# Minibinder mutations against NADH dehydrogenase assembly factor 3

The target is NADH dehydrogenase [ubiquinone] 1 alpha subcomplex assembly factor 3 from Polymorphobacter arshaanensis.

Target sequence: MRPKTRRAANASRRVPNALRRASSRMLKFEPQHTDALLVEGYAGRGFVVGGNVWPEGVLVSARAVWALTALDCDAFTALETAEPAIELVLIGTGSTMQRPDLALLKALQAKGWATEFMDSRAAARTYNVLVNEGRHVAAGLLAT

Starting binder sequence: SRAERLFATLVRVALLQMADFFENYPELATDEQRATARDVRDNPKRYTIEEMRAIVDEMWALAQ

Structure prediction before any mutation:
């Protein structure tokens, strides 16, 4: 069993009992950058997220991860119900930077998401930094 | 606001891309420019968002 690591926790904070109970019941709704799903590493052409290998690619957000095998509009549908709402989608285009189809970019932007694209490993690093800063970001990463 | 958060996030993305670019193509920047890019990447609390944007804008202009 891994020990639980508290991030510079303020153990002596005075919180009213009602707020403390509400925080306990709703802890899963406040994405802490320490609790967020990260791209933990690489495995072959794929990624390690949530302790699992995703060999064909991955769609990741702070709270959820899915397999991703192609950069098409349907691959991002799961982000529509994310809480908090996603503001930026990073698009990892594989081993090298490639401009995604304009139709994809327009479809994602029509859902209210800004988009940025780069090679998949740059996208993974960028995603980890942004999500650890508490930003509302997701990444769709093709295998390299 | 949502717009302000998005703006700050996009500036951060540009800064991280710039830092990665200079790591991959170090000949396109001076040693001082590369050190600045690393510092802003690794120590963002030393900088306001406006300062980060100014750094990105200046360095992208030089990379052209």
């Amino acid at each position: 069993m891994r020990p639980k690591t508290r991030r510079a926790a303020n153990a002596s904070r005075r919180v009213p009992n009602a707020l403390r109970r509400a925080s306990s019941r709703m802890l899963k709704f406040e994405p802490q950058h320490t609790d967020a799903l990260l791209v933990e590493g690489y495995a072959g052409r794929g990624f390690v997220v949530g302790g699992n290998v995703w060999p064909e690619g991955v769609l990741v957000s702070a709270r959820a991860v899915w397999a991703l095998t192609a950069l098409d509009c349907d691959a991002f549908t799961a982000l529509e119900t994310a809480e908090p709402a996603i503001e930026l989608v990073l698009i990892g285009t594989g081993s090298t930077m490639q401009r995604p189809d304009l139709a994809l970019l327009k479809a994602l932007q029509a859902k209210g998401w800004a988009t940025e694209f780069m090679d998949s490993r740059a996208a993974a690093r960028t995603y980890n930094v942004l999500v650890n800063e508490g930003r509302h970001v997701a990444a769709g990463l093709l295998a390299t | 606001s949502r717009a302000e958060r998005l703006f700050a996030t996009l500036v951060r993305v540009a800064l991280l891309q710039m830092a990665d670019f200079f790591e991959n193509y170090p000949e396109l920047a001076t040693d001082e420019q590369r050190a600045t890019a690393r510092d802003v990447r690794d120590n963002p609390k030393r900088y306001t968002i406006e300062e980060m944007r100014a750094i990105v804008d200046e360095m992208w202009a030089l990379a052209q």

The site combines a target strand carrying Ala114 and Glu116, a helix running through Arg125, Leu130 and Glu133, and loops bearing Glu87 and Arg135. The 64-residue binder lies against it with its first helix. Every mutated residue is the binder's, and every residue numbered above 64 is the target's.

All structures and outcomes here are computed predictions of the interface, not measurements. Each variant is built on the running best, initially the starting binder.

## Lysine in place of Arg12

Q: With lysine in place of Arg12, how is the binder predicted to fare?

A: Far worse. Both side chains reach from the first helix to pack on Leu130 and form a salt bridge with Glu133, but lysine loses the packing against Glu133, and the pose shifts. Positive charge alone seems insufficient.

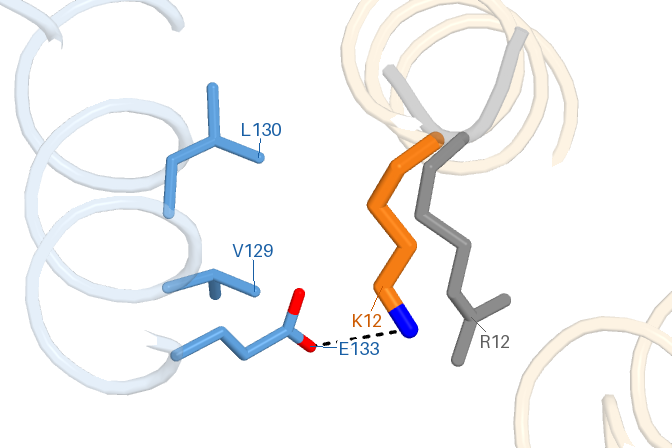
Lysine in place of Arg12 near Leu130 and Glu133, poses overlaid, with the old side chain gray, the new orange and target residues blue. Dashes in these pictures mark polar contacts in a single prediction; the discussion ignores those that don't recur across predictions.

## Glutamate in place of Asp20

Q: Is glutamate in place of Asp20 predicted to give tighter binding, making it worth synthesizing?

A: Probably not; predicted binding is about the same. The longer acid keeps the first helix's salt bridge with Arg125 despite a shifted pose. Asp20 stays.

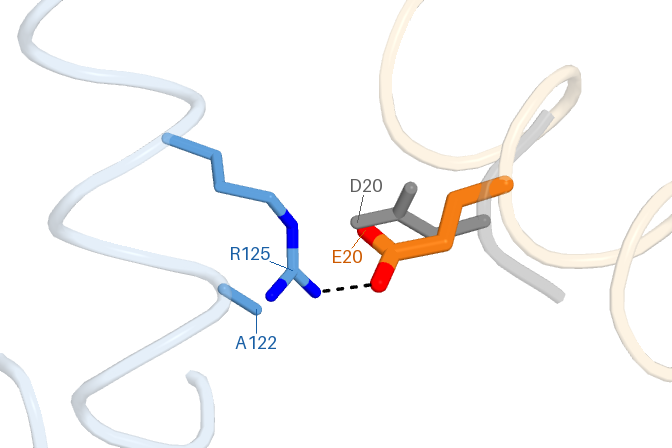
Glutamate in place of Asp20, with Ala122 and Arg125.

## Methionine in place of Leu10

Q: Which way does predicted binding move with methionine in place of Leu10?

A: Neither way, appreciably. The pose shifts, but methionine packs on Leu88 and Glu116 as leucine does, suggesting that either hydrophobic chain fits. Leu10 stays.

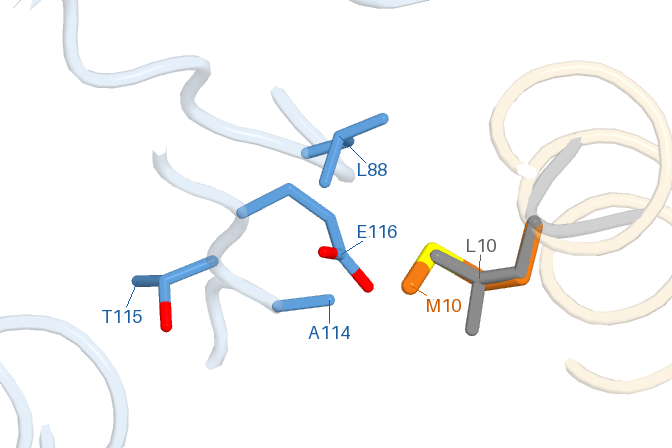
Methionine in place of Leu10 near Leu88 and Glu116, poses overlaid.

## Serine in place of Ala8

Q: Consider serine in place of Ala8. Does it raise, lower or preserve predicted binding?

A: It raises it. Alanine only grazes Arg135, whereas serine's hydroxyl offers a hydrogen bond, a plausible source of the gain. The pose shifts, and Arg12 also packs on Arg135. This variant becomes the running best.

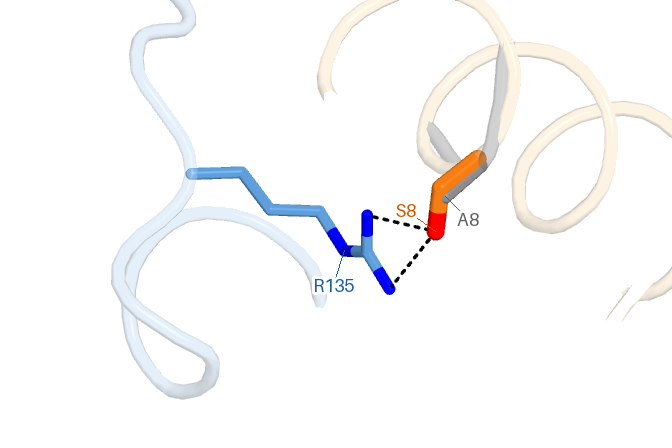
Serine in place of Ala8, with Arg135.

## Methionine in place of Leu10, glycine in place of Val13

Q: Are methionine in place of Leu10 and glycine in place of Val13 deleterious together?

A: Yes, predicted binding is far worse, and no reliable pose emerges. Leu10 and Val13 both pack on Glu116 in the running best. Methionine was tolerated alone, so suspicion falls on glycine, which removes a side chain and tends to destabilize helices.

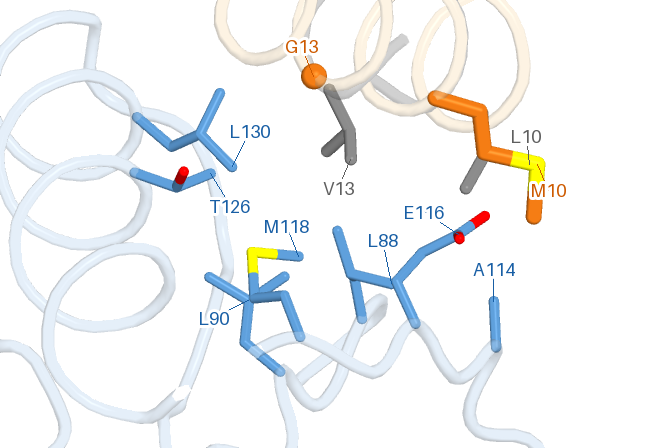
Methionine and glycine in place of Leu10 and Val13, laid onto the earlier pose near Leu88, Glu116 and Leu130.

## Tyrosine in place of Arg2, methionine in place of Gln17

Q: Would tyrosine in place of Arg2, with methionine in place of Gln17, be expected to disrupt binding?

A: Yes, severely, the prediction suggests. Tyrosine keeps arginine's packing on Glu87 and adds a hydrogen bond to the Gly112 backbone. Methionine packs on Met118, which glutamine only brushes. The pose shifts, and these seemingly useful contacts do not explain the loss.

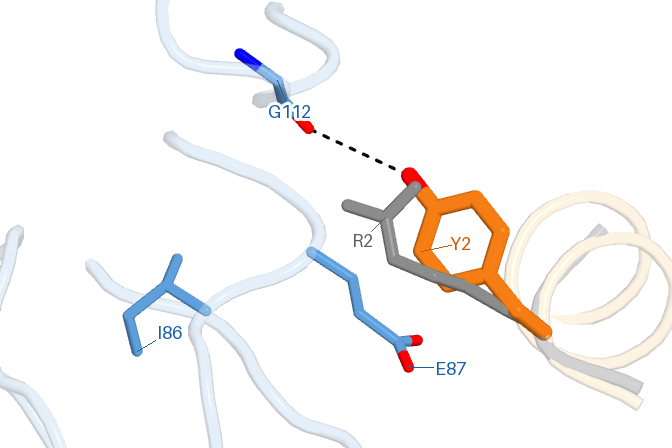
Tyrosine in place of Arg2, with Glu87 and Gly112.

## Tyrosine in place of Arg5, histidine in place of Leu16

Q: Were the binder to carry tyrosine in place of Arg5 and histidine in place of Leu16, how would it fare?

A: Likely far worse than the running best, with no dependable pose. Tyrosine cannot reproduce Arg5's salt bridge with Glu87, and histidine is more polar than the leucine resting on Thr126 and Val129. Either could be responsible.

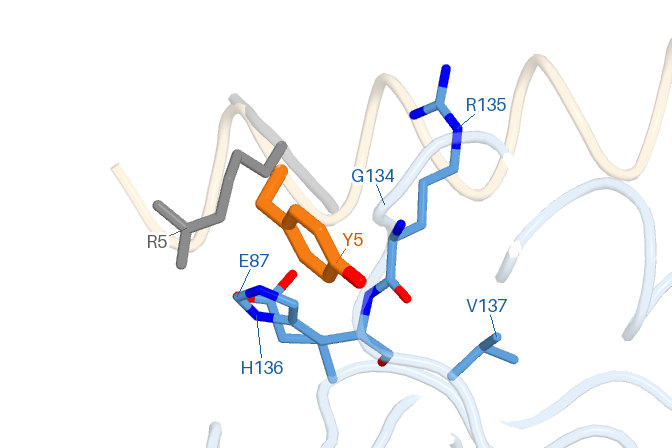
Tyrosine in place of Arg5, laid onto the earlier pose near Glu87 and Arg135.

## Phenylalanine in place of Ala14

Q: Is phenylalanine in place of Ala14 worth making, judging by predicted affinity?

A: No, it is predicted to bind far worse. Neither residue makes steady target contact, yet the pose shifts. The bulky ring may disturb the binder's own packing around the first helix.

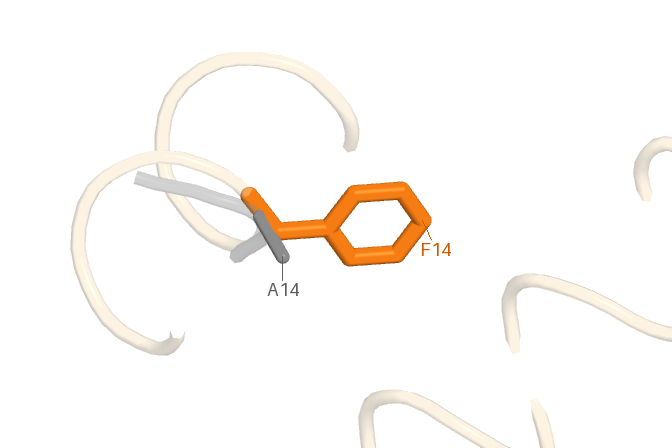
Phenylalanine in place of Ala14, poses overlaid, with no target residue close enough to draw.

## Lysine in place of Ala37

Q: In which direction does lysine in place of Ala37 move predicted binding?

A: Upward. This second-helix position has no steady target contact before or after, so the effect appears indirect. As the pose shifts, Arg53 gains a salt bridge with Glu116, while Arg2 stops packing on Glu87. Lys37 joins Ser8 in the running best.

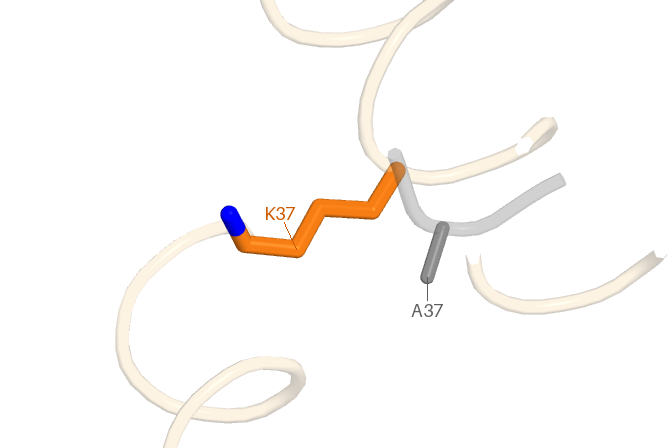
Lysine in place of Ala37, poses overlaid, with no target residue close enough to draw.

## Tyrosine in place of Ile49

Q: Does tyrosine in place of Ile49 raise, lower or preserve predicted binding?

A: It lowers it sharply. From the third helix, isoleucine scarcely reaches Glu116, while tyrosine packs against it and donates a hydrogen bond. However, Leu10 loses its own packing there, so the ring may displace a more useful contact.

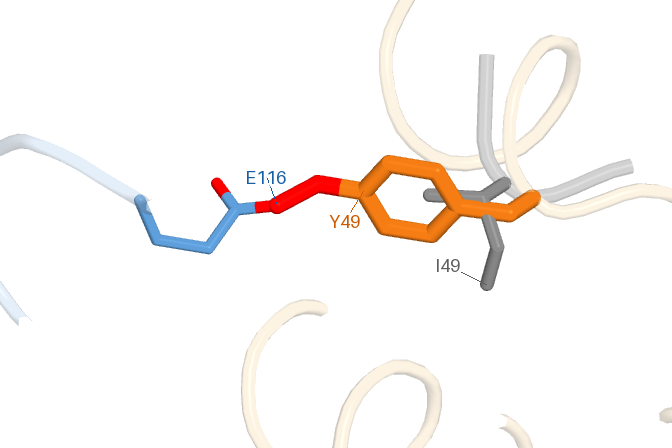
Tyrosine in place of Ile49, with Glu116.

## Tyrosine in place of Arg12

Q: Is tyrosine in place of Arg12 deleterious to modelled binding?

A: Yes, it is predicted to be. The ring packs on Val129, Leu130 and Glu133 and removes a positive charge near Arg135, but forfeits the Glu133 salt bridge. Given lysine's result, this position seems to need arginine's charge and shape together.

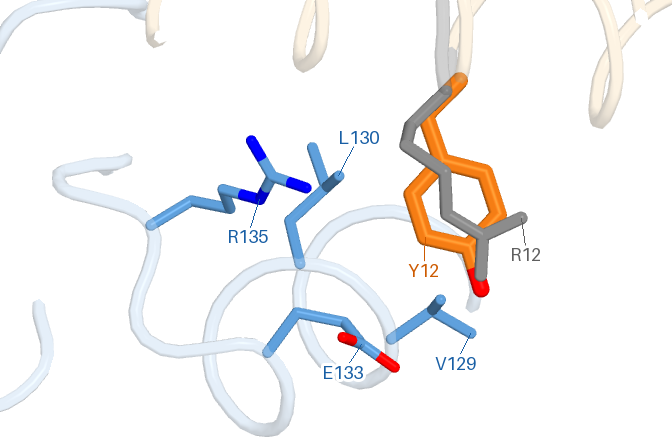
Tyrosine in place of Arg12, with Val129, Leu130, Glu133 and Arg135.

## Methionine in place of Leu6, aspartate in place of Leu10

Q: Would methionine in place of Leu6 and aspartate in place of Leu10 disrupt predicted binding?

A: Yes, modelled binding falls steeply. Position 6 loses its packing on Glu87 and Ala114, while position 10 leaves Leu88 and only skims Glu116. The pose shifts and the Arg5 salt bridge breaks. An acid beside Glu116 is plausibly unfavorable, though neither mutation is tested alone.

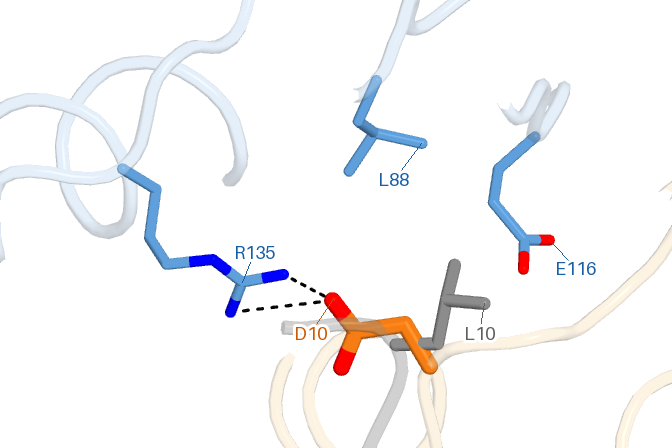
Aspartate in place of Leu10, with Leu88, Glu116 and Arg135.

## Methionine in place of Gln17, arginine in place of Asp57

Q: How would the binder fare with methionine in place of Gln17 and arginine in place of Asp57?

A: Likely better. Methionine again turns a glancing contact into hydrophobic packing on Met118. On the third helix, Asp57 has no steady target contact, and arginine brings a like charge near Arg99, no obvious benefit. Arg12 and Leu16 gain packing on Leu130 as Thr9 loses it. Credit cannot be divided, and both mutations enter the running best.

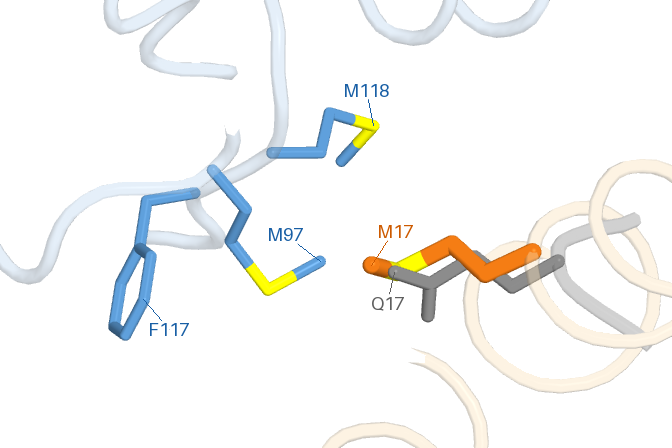
Methionine in place of Gln17, with Met97, Phe117 and Met118.

## Asparagine in place of Asp20

Q: Does asparagine in place of Asp20 merit synthesis on the basis of its computed affinity?

A: Probably not; predicted binding looks unchanged. A hydrogen bond replaces the salt bridge with Arg125, suggesting that a polar partner suffices. Asp20 is retained.

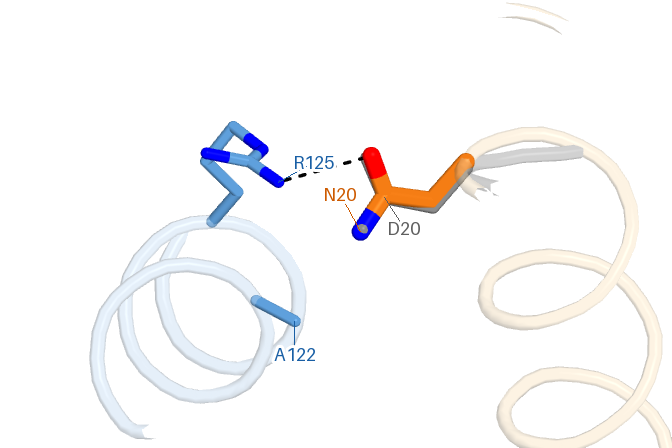
Asparagine in place of Asp20, with Ala122 and Arg125.

## Isoleucine in place of Thr9, histidine in place of Leu16

Q: Which way does predicted binding go with isoleucine in place of Thr9 and histidine in place of Leu16?

A: Steeply downward. Isoleucine packs on Glu87, Leu88 and Arg135 but lacks threonine's hydrogen bonds to Glu87 and Arg135. Histidine abandons Val129 and Leu130, only grazing Thr126, and the pose shifts. Both variants containing His16 fare badly, but neither isolates it.

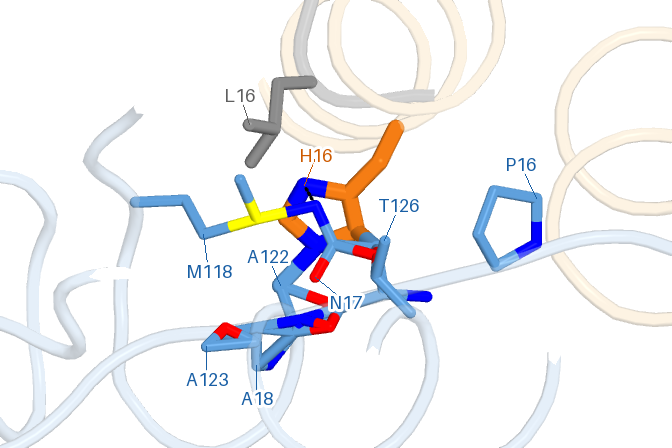
Histidine in place of Leu16 near Met118, Ala122 and Thr126, poses overlaid.

## Lysine in place of Leu6, valine in place of Arg12

Q: Consider lysine in place of Leu6 with valine in place of Arg12. Is predicted binding raised, lowered or preserved?

A: Lowered. Lysine gives up leucine's packing on Glu87 and Ala114. Valine still touches Leu130 but cannot form the Glu133 salt bridge, and Ser8 loses its hydrogen bond to Arg135. Either mutation could contribute.

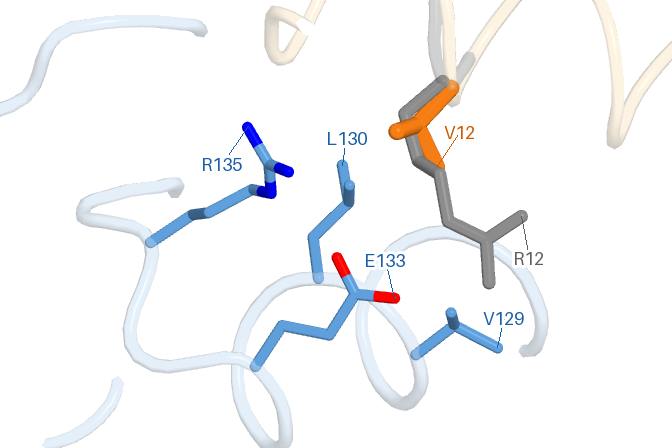
Valine in place of Arg12, with Val129, Leu130, Glu133 and Arg135.

## Arginine in place of Val13

Q: Is arginine in place of Val13 deleterious?

A: Yes, predicted binding is far worse, with no trustworthy pose. Valine packs on Glu116, and although arginine offers the opposite charge to that acid, it may be too long to fit. With the glycine variant, this suggests a need for a compact hydrophobic side chain.

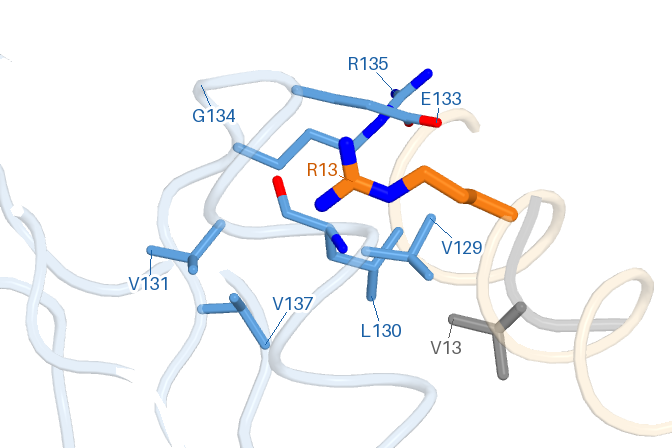
Arginine in place of Val13, laid onto the earlier pose near Val129, Leu130 and Glu133.

## The final design

The overall best carries serine in place of Ala8, methionine in place of Gln17, lysine in place of Ala37 and arginine in place of Asp57. It is predicted to bind far better than the starting binder, with a confidently modelled interface.

Final sequence: SRAERLFSTLVRVALLMMADFFENYPELATDEQRATKRDVRDNPKRYTIEEMRAIVREMWALAQ

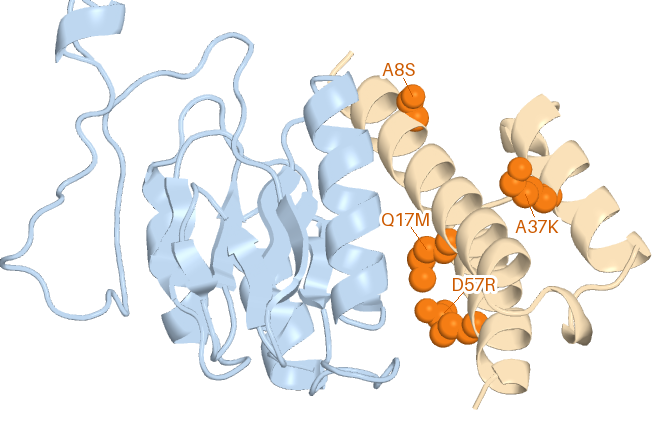
The final complex, target pale blue and binder pale orange, with side chains that differ from the start as orange spheres.

## What this target wants from a binder

The predictions favor a first helix with a hydrophobic face: Leu6 on Glu87 and Ala114, leucine or methionine at position 10 on Leu88 and Glu116, Val13 on Glu116, Leu16 on Val129 and Leu130, and Met17 on Met118. Support for positions 6, 16 and 17 comes only from paired mutations.

Around that face, they favor arginine at position 12 for Glu133 and small hydroxyl side chains at positions 8 and 9 for Arg135, with Arg5 pairing with Glu87. Position 20 accepts aspartate, glutamate or asparagine opposite Arg125. The third helix adds Arg53 on Glu116 and Trp60 on Met97, both untested by mutation, and Lys37 seems to help indirectly.

The predictions argue against replacing Arg12, putting glycine or charge into the hydrophobic face, and placing large rings at positions 14 or 49, even when a ring adds contacts of its own.